The target is a bacterial DUF2249 domain-containing protein, and the sequence used here may be a single domain of it.

Target sequence: MSSNPNASNNEPTPVDLRPLAPPQRHATVFAALDALETGGTFVLINDHAPLPLLRRIEETWPDAFRIEFLRDGPEVWQVAIERTA

The site spans a helix, which mixes charged and nonpolar side chains, a neighbouring strand with exposed hydrophobic residues, and adjoining loops. The binder is a nanobody, numbered sequentially along its chain rather than by an antibody scheme.

Starting nanobody: QVQLVETGGGLVQPGGSLRLSCAASGFTFSDAFMGWARQVPGKGLEWVSYIDEEGLKKYQSSVKGRFTISRDNAKSTVYLQMNSLKPEDTAVYYCARVDYALINGRLRLGTVYWGQGTQVTVSS

Backbone model:
Amino acid sequence: MSSNPNASNNEPTPVDLRPLAPPQRHATVFAALDALETGGTFVLINDHAPLPLLRRIEETWPDAFRIEFLRDGPEVWQVAIERTA
Amino acid sequence: QVQLVETGGGLVQPGGSLRLSCAASGFTFSDAFMGWARQVPGKGLEWVSYIDEEGLKKYQSSVKGRFTISRDNAKSTVYLQMNSLKPEDTAVYYCARVDYALINGRLRLGTVYWGQGTQVTVSS
């Protein structure tokens, strides 16, 4: 159990970025992703498609994360970011 | 329908300045990644500058310090201020909207929408 990364496959609680100013949104997500273990997932909620954030993630950690839009607007975006490397 | 219309090109002497404008319509401008590319005579298309949805700017090394990209979301317009112009800046300048798409969980370039272009000629 302790050595099985899938033992904690429950979806993490989404972090709602909507109350945060844009610089705090980027900082919050980057800190979470930096701490994420391989196989772990971070989920965010945003009020728009977070394309600037996602581009910066790919620039900072090329090919390290898989991205899935769980909700794709038009009012609420929910995005899963899984560490694959 | 996406429309991008460039204006502000012309003939200018070396060391001169021009300001290009790109009026956009047919989409939510504030959500768009915008940029400028140029077609130099006898060469391929090359990027010049980009500005993202949050105002982050990037420049080709040959124009850094001389060109400034900006956007005015209220006017749905992106600008390129070109100072200290050189003969090698002679080109047709195109405005672009660049879309990104998720492909196999990775963010990749999707469709690029181009304007019709505006000629800039730098000559004595």
């Amino acid at each position: 159990m302790s050595s099985n990364p899938n033992a904690s496959n429950n979806e993490p609680t989404p972090v709602d970025l909507r109350p945060l100013a844009p610089p705090q949104r980027h900082a919050t997500v980057f800190a979470a992703l930096d701490a994420l273990e391989t196989g772990g997932t971070f989920v965010l909620i945003n009020d728009h498609a977070p394309l600037p954030l996602l581009r910066r993630i790919e620039e900072t950690w090329p090919d390290a994360f898989r991205i899935e839009f769980l909700r794709d607007g038009p009012e609420v975006w929910q995005v899963a970011i899984e560490r694959t490397a | 329908q996406v429309q991008l219309v460039e204006t502000g090109g012309g003939l200018v002497q070396p060391g001169g300045s021009l300001r290009l404008s790109c009026a956009a319509s047919g989409f939510t401008f504030s959500d768009a990644f915008m940029g400028w590319a140029r077609q130099v005579p006898g060469k391929g298309l090359e990027w010049v500058s980009y500005i993202d949805e949050e105002g982050l700017k990037k420049y080709q090394s040959s124009v850094k310090g001389r060109f400034t990209i900006s956007r005015d979301n209220a006017k749905s317009t992106v600008y390129l201020q070109m100072n200290s112009l050189k003969p090698e800046d002679t080109a047709v300048y195109y405005c672009a909207r660049v879309d990104y798409a998720l492909i196999n969980g990775r963010l990749r370039l999707g469709t690029v929408y181009w304007g019709q272009g505006t000629q800039v000629t730098v000559s004595s």

At the outset, the binder's F33 (CDR1), E53 (CDR2), Y100 and L107 (both CDR3) gather around R55 on the target helix. CDR3 also reaches I67 and F69 on the target strand. Nothing here is measured: every structure and outcome is a prediction. Each mutant is built on the current lead and compared with it, beginning with the starting nanobody.

## Mutant 1

With Y100->D and L107->D, predicted binding is much weaker. In the lead, Y100 lies against target R55, and L107 against target L54 and R55. The mutant has no reliable pose. Aspartate might seem a natural partner for arginine, but these swaps probably strip away nonpolar surface that covers the helix.

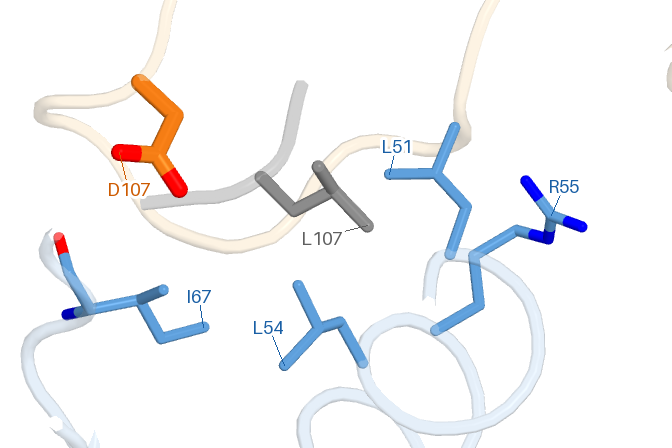
L107->D, overlaid on the lead's pose, with the old side chain in gray, the new one in orange and target L51, L54, R55 and I67 in blue. Here and below, any dashes link polar atoms that lie close in one sampled model; the text goes by what most predictions agree on, which may be fewer bonds.

## Mutant 2

Two CDR3 swaps, Y100->W and L102->W, make predicted binding far weaker. Y100 normally meets target R55, while L102 rests on I67 and F69 of the target strand. With both tryptophans present, the binder cannot be placed with confidence. The side chains remain hydrophobic, so size or shape is the likelier problem, at either position or both.

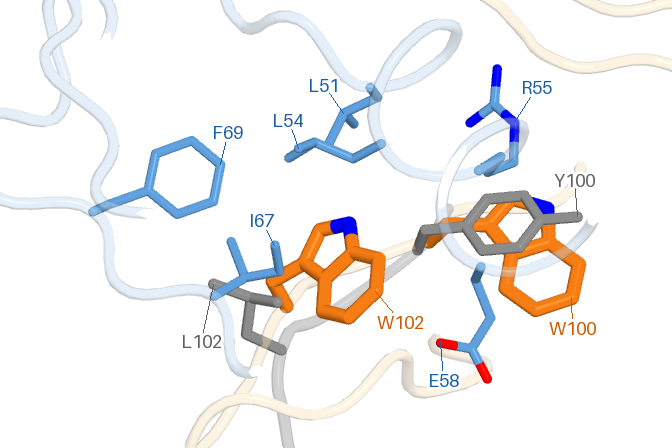
Y100->W and L102->W beside target L51, L54, R55, E58, I67 and F69.

## Mutant 3

F33->D is paired with L107->K, and predicted binding weakens sharply. Both original residues touch target R55, and L107 also touches target L54. No dependable pose emerges. Lysine would bring a positive charge close to the target's arginine, and aspartate removes an aromatic surface, so either swap could be responsible.

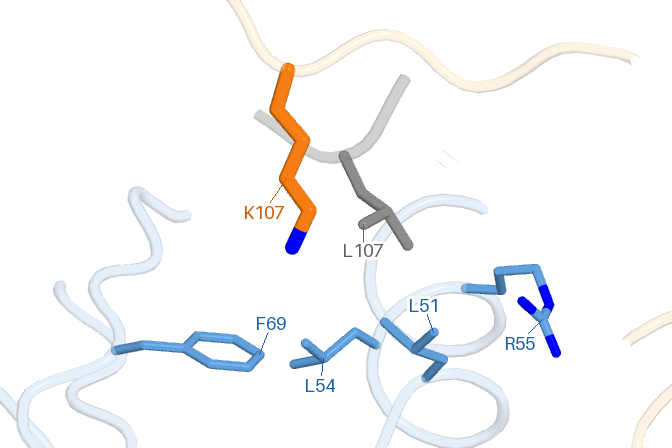
L107->K, overlaid on the lead's pose, with target L51, L54, R55 and F69.

## Mutant 4

Combining Y100->D with G105->V gives much weaker predicted binding. The lead's Y100 contacts target R55, and its G105 forms a backbone-to-backbone hydrogen bond with target I67. The mutant's placement is too uncertain to assign contacts. Besides the loss of the ring at 100, a branched valine may restrict the backbone shape that lets CDR3 pair with the strand.

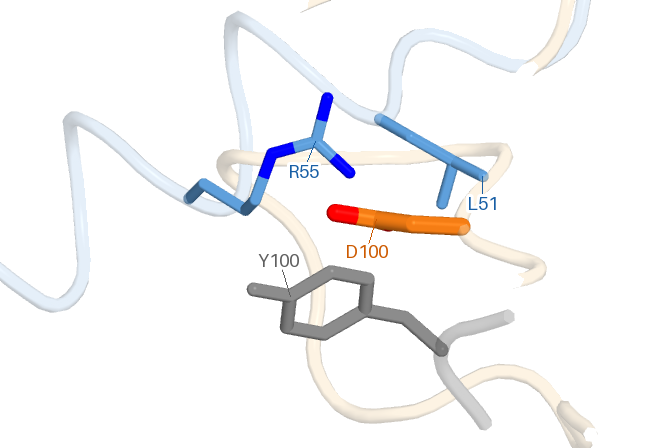
Y100->D, superimposed on the lead's pose, near target L51 and R55.

## Mutant 5

The swaps are D52->E in CDR2 and T111->Y in CDR3, and predicted binding is far weaker. Binder D52 only grazes target P52 and R55, and T111 has no lasting contact with the target. The mutant yields no trustworthy pose, and the old contacts do not explain so large a loss.

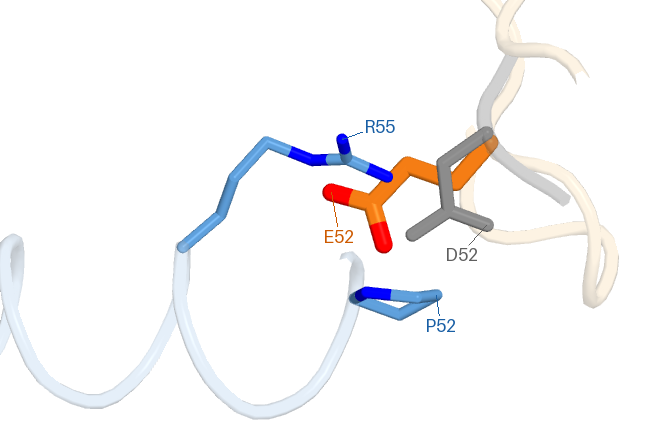
D52->E, placed on the lead's pose, with target P52 and R55.

## Mutant 6

E53->R together with L102->K leaves predicted binding much weaker. In the lead, E53 sits against target P52 and forms a salt bridge with target R55, while L102 covers target I67 and F69. No clear pose remains. Both swaps look chemically mismatched: one turns attraction to R55 into likely repulsion, and the other puts a charge on a hydrophobic patch.

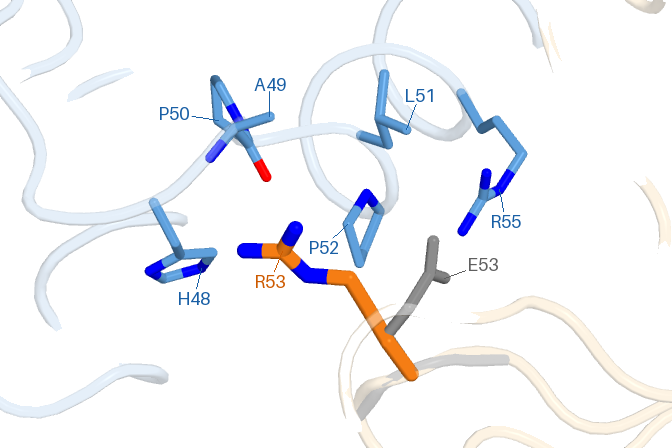
E53->R, overlaid on the lead's pose, with target H48, A49, P50, L51, P52 and R55.

## Mutant 7

Shortening two CDR2 acids, E53->D and E54->D, greatly weakens predicted binding. Both glutamates touch target P52, and E53 also pairs with target R55. The aspartates keep the charge but give no reliable pose. Each is one methylene shorter, which suggests that reach matters in at least one of these positions.

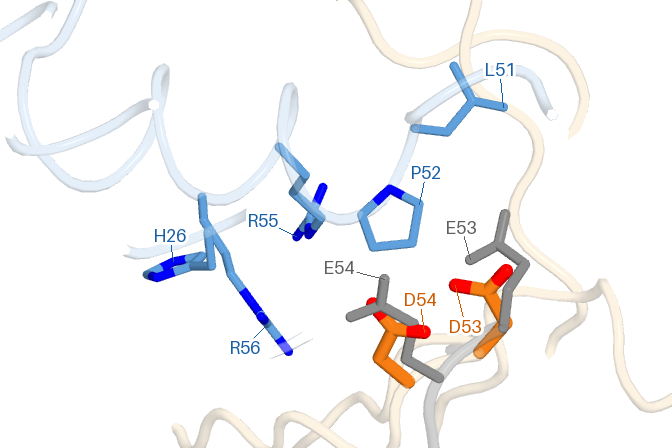
E53->D and E54->D with target H26, L51, P52, R55 and R56.

## Mutant 8

With D52->E and K57->I, predicted binding is stronger. Where D52 only brushed the helix, binder E52 forms salt bridges with both R55 and R56 of the target. Binder position 57 makes no steady contact before or after, and the salt bridge from binder K58 to target E59 is lost.

The longer acid plausibly supplies the gain, though I57 could help indirectly. Mutant 5 carries the same glutamate, so the accompanying swap matters, and T111->Y now looks the likelier cause of that loss. Both E52 and I57 pass into the current lead.

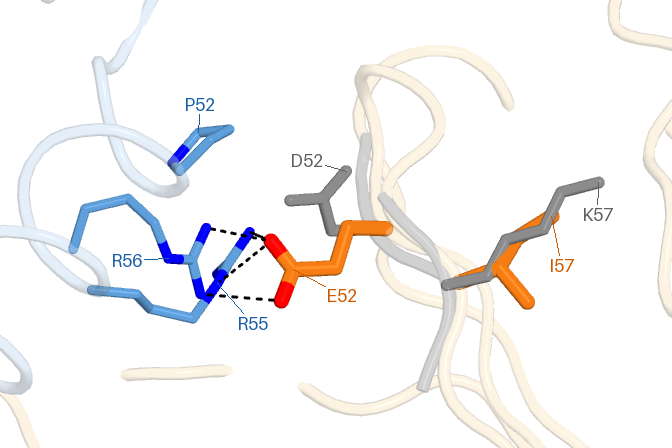
D52->E and K57->I with target P52, R55 and R56.

## Mutant 9

Y100->W and L107->V result in weaker predicted binding. W100 still lies on target R55. V107 keeps target L54 and R55, adds target L51 and E58, and makes a backbone hydrogen bond to E58. Binder L102 also gains contact with target E68, and binder R106 with target E58. These additions do not account for the decline, and they show that touching more residues need not improve a design.

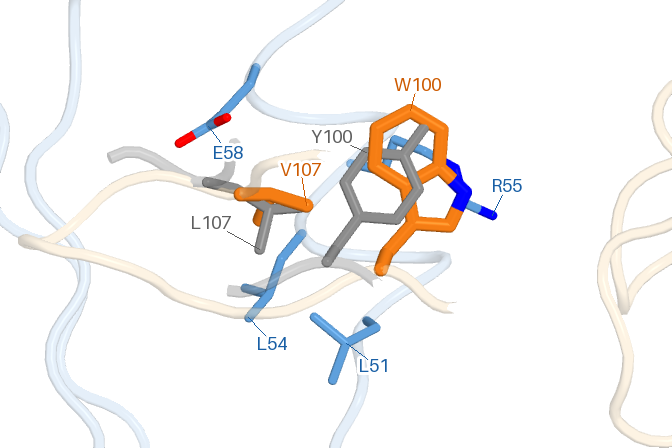
Y100->W and L107->V against target L51, L54, R55 and E58.

## Mutant 10

After F33->W and R108->L, predicted binding is far weaker. The lead's F33 rests on target R55, and its R108 forms salt bridges with target E58 and D63. The mutant has no convincing pose. Leucine cannot replace those charge pairs, a likely cost, although the larger ring at 33 may also fit poorly.

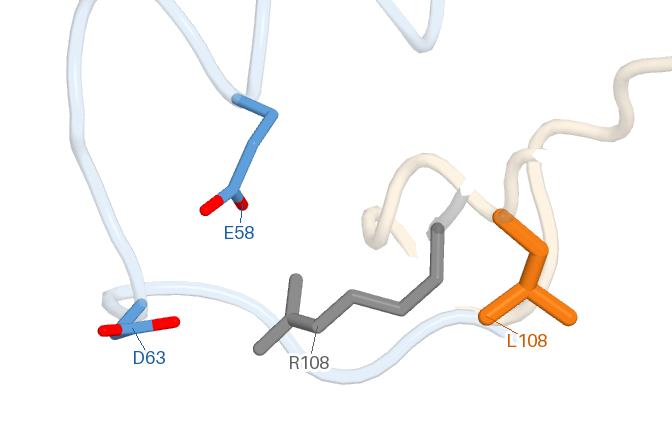
R108->L, superimposed on the lead's pose, with target E58 and D63.

## Mutant 11

Introducing two serines, E52->S and G105->S, makes predicted binding much weaker. Binder S52 touches target P52 but loses the salt bridges to target R55 and R56. S105 preserves the backbone hydrogen bond with target I67 and adds contact with target R66. The missing salt bridges are the most visible explanation, though a cost from replacing glycine cannot be excluded.

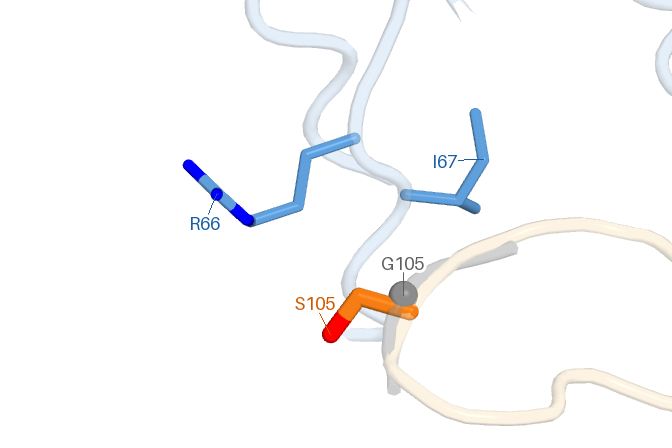
G105->S beside target R66 and I67.

## Mutant 12

Y100->F with L102->I gives stronger predicted binding. The partners stay the same: F100 meets target R55, and I102 meets target I67 and F69. Elsewhere, binder E52 now also lies against target R55, and binder R106 gains a salt bridge with target D63. Dropping a hydroxyl and moving a methyl branch may let the interface settle more closely, but neither swap is tested alone. Both are carried into the current lead.

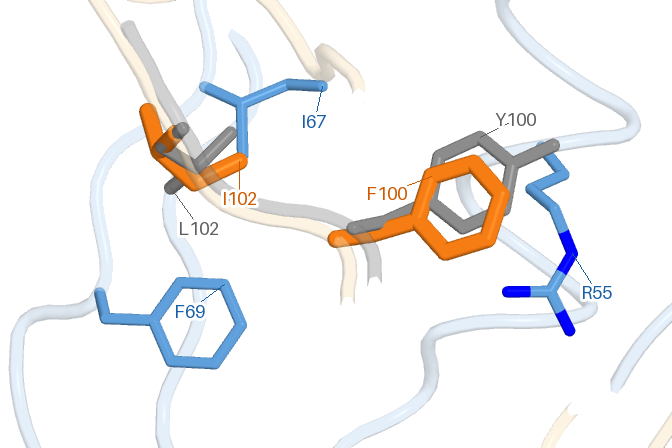
Y100->F and L102->I with target R55, I67 and F69.

## Mutant 13

With F100->Q and G105->I, predicted binding becomes far weaker. The lead uses F100 against target R55 and the backbone of G105 against target I67, whereas the mutant cannot be positioned reliably. As in mutant 4, losing the ring coincides with a branched residue replacing glycine, so the two possible costs remain entangled.

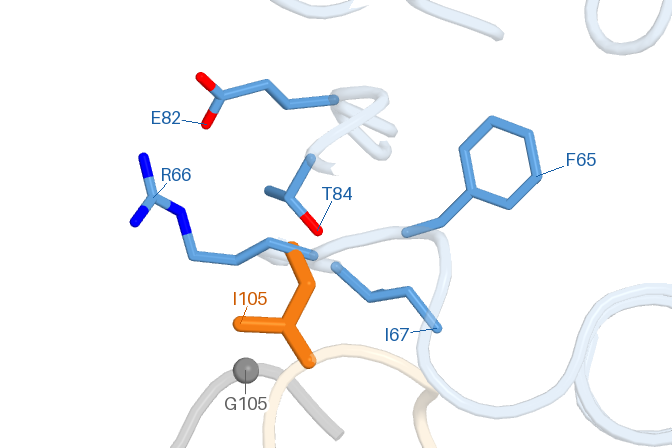
G105->I, overlaid on the lead's pose, with target F65, R66, I67, E82 and T84.

## Mutant 14

F33->Y and E53->K weaken predicted binding by a wide margin. Both original residues engage target R55, with E53 also touching target P52, and no dependable pose survives the swaps. Together with mutant 6, this suggests that a positive charge at binder position 53 is unwelcome beside the target's arginine. The effect of the added hydroxyl at 33 is unresolved.

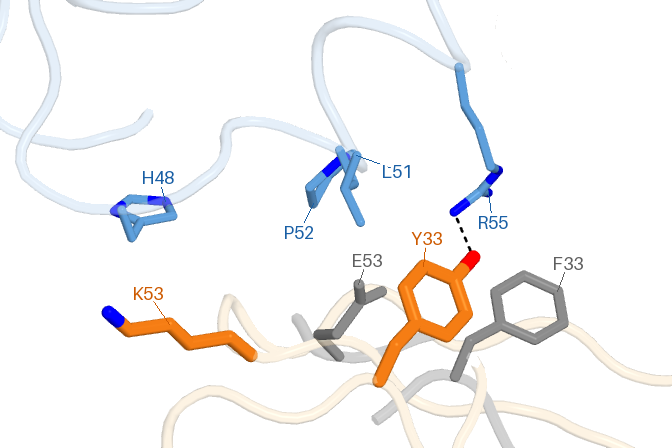
F33->Y and E53->K near target H48, L51, P52 and R55.

## Mutant 15

For R106->H plus L109->Q, both in CDR3, predicted binding is stronger. H106 stays against target D63, giving up arginine's salt bridge there, and hydrogen-bonds to the backbone of target F65, as R106 does in the starting nanobody. Binder L107 gains a backbone hydrogen bond to target E58. Neither L109 nor Q109 contacts the target consistently.

The more compact histidine may seat the loop better, although an indirect contribution from Q109 is possible. The current lead takes on both swaps.

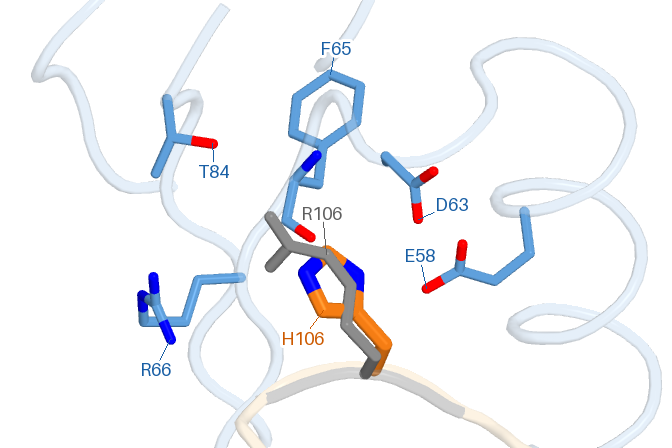
R106->H with target E58, D63, F65, R66 and T84.

## Mutant 16

E54->S accompanies L107->T, and predicted binding is much weaker. In the lead, binder E54 touches target P52, while L107 covers target L54 and R55 and bonds through its backbone to target E58. The mutant's pose is uncertain. Threonine is smaller and more polar than leucine and probably covers the helix less well, but removing the CDR2 acid may contribute too.

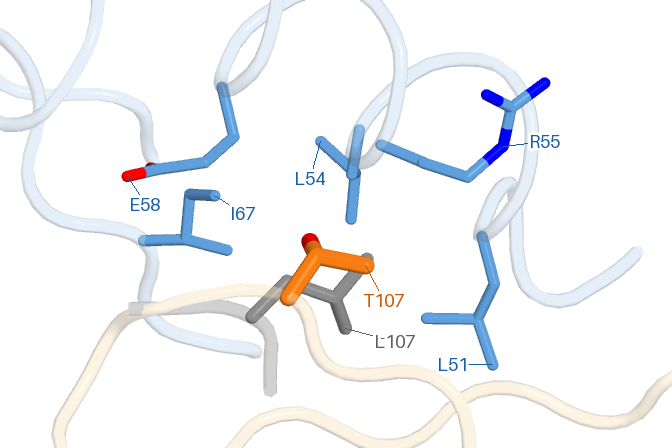
L107->T with target L51, L54, R55, E58 and I67.

## Mutant 17

E53->V and the reversion I102->L give far weaker predicted binding. V53 loses the salt bridge to target R55 and hardly reaches target P52, while L102 retains target I67 and F69. Binder E52 shifts its packing from target R55 to P52 and is no longer close to the like-charged target E59. Binder E54 gains a hydrogen bond to target H48, but L107 loses its bond to target E58. Since earlier leads accommodate L102, losing E53 is probably the main cost.

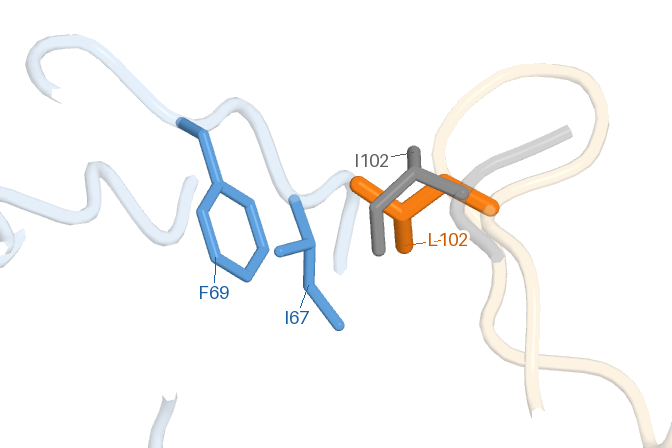
I102->L against target I67 and F69.

## Mutant 18

With two tyrosines, E52->Y and L107->Y, predicted binding is much weaker. The binder adopts a different pose. Y52 hydrogen-bonds to target E59 instead of pairing with target R55 and R56, and Y107 keeps no steady contact where leucine met target L54, R55 and E58. Lost charge pairing and extra bulk may both displace the binder. The current lead stands.

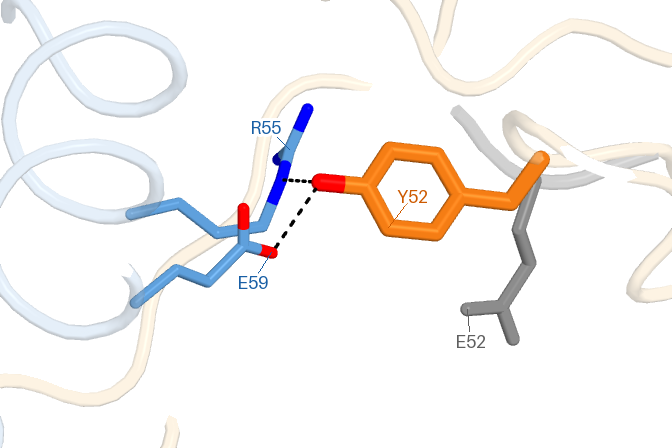
E52->Y with target R55 and E59, the previous binder overlaid on the new pose.

## What the target wants

The best design is mutant 15, whose predicted binding is far stronger than that of the starting nanobody and whose interface is modelled with confidence. It carries D52->E, K57->I, Y100->F, L102->I, R106->H and L109->Q.

Final nanobody: QVQLVETGGGLVQPGGSLRLSCAASGFTFSDAFMGWARQVPGKGLEWVSYIEEEGLIKYQSSVKGRFTISRDNAKSTVYLQMNSLKPEDTAVYYCARVDFAIINGHLRQGTVYWGQGTQVTVSS

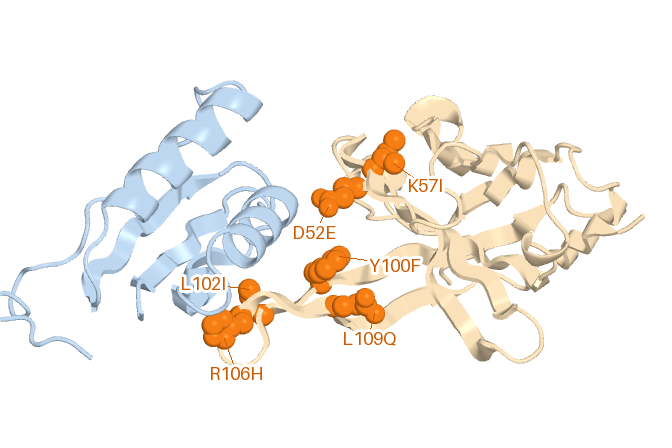
The whole final complex, with the target in pale blue, the binder in pale orange and side chains that differ from the start as orange spheres.

The predictions favor a binder that surrounds target R55 with both acids and nonpolar surface. Glutamates at binder positions 52 and 53 supply the salt bridges, with E52 also reaching target R56, while E53 and E54 rest on target P52. Phenylalanines at 33 and 100 and leucine at 107 complete the packing around R55.

Along the target strand, the favored binder places a medium-sized hydrophobic residue, I102, on target I67 and F69. The backbones of binder N104 and G105 hydrogen-bond to target R66 and I67 respectively, and H106 bonds to the backbone of target F65. A positive R108 complements target E58 and D63.

The predictions argue against shortening or neutralizing the CDR2 glutamates, reversing the charge at 53, removing it at 108, or putting charged or strongly polar residues at 33, 100, 102 and 107. Larger rings at those four packing positions and replacements for G105 also appear only in mutants with weaker predicted binding. Because every mutant carries two swaps, these preferences are inferences. At the contact positions, the predicted gains come with modest changes in reach and shape that keep the interface's main chemistry in place.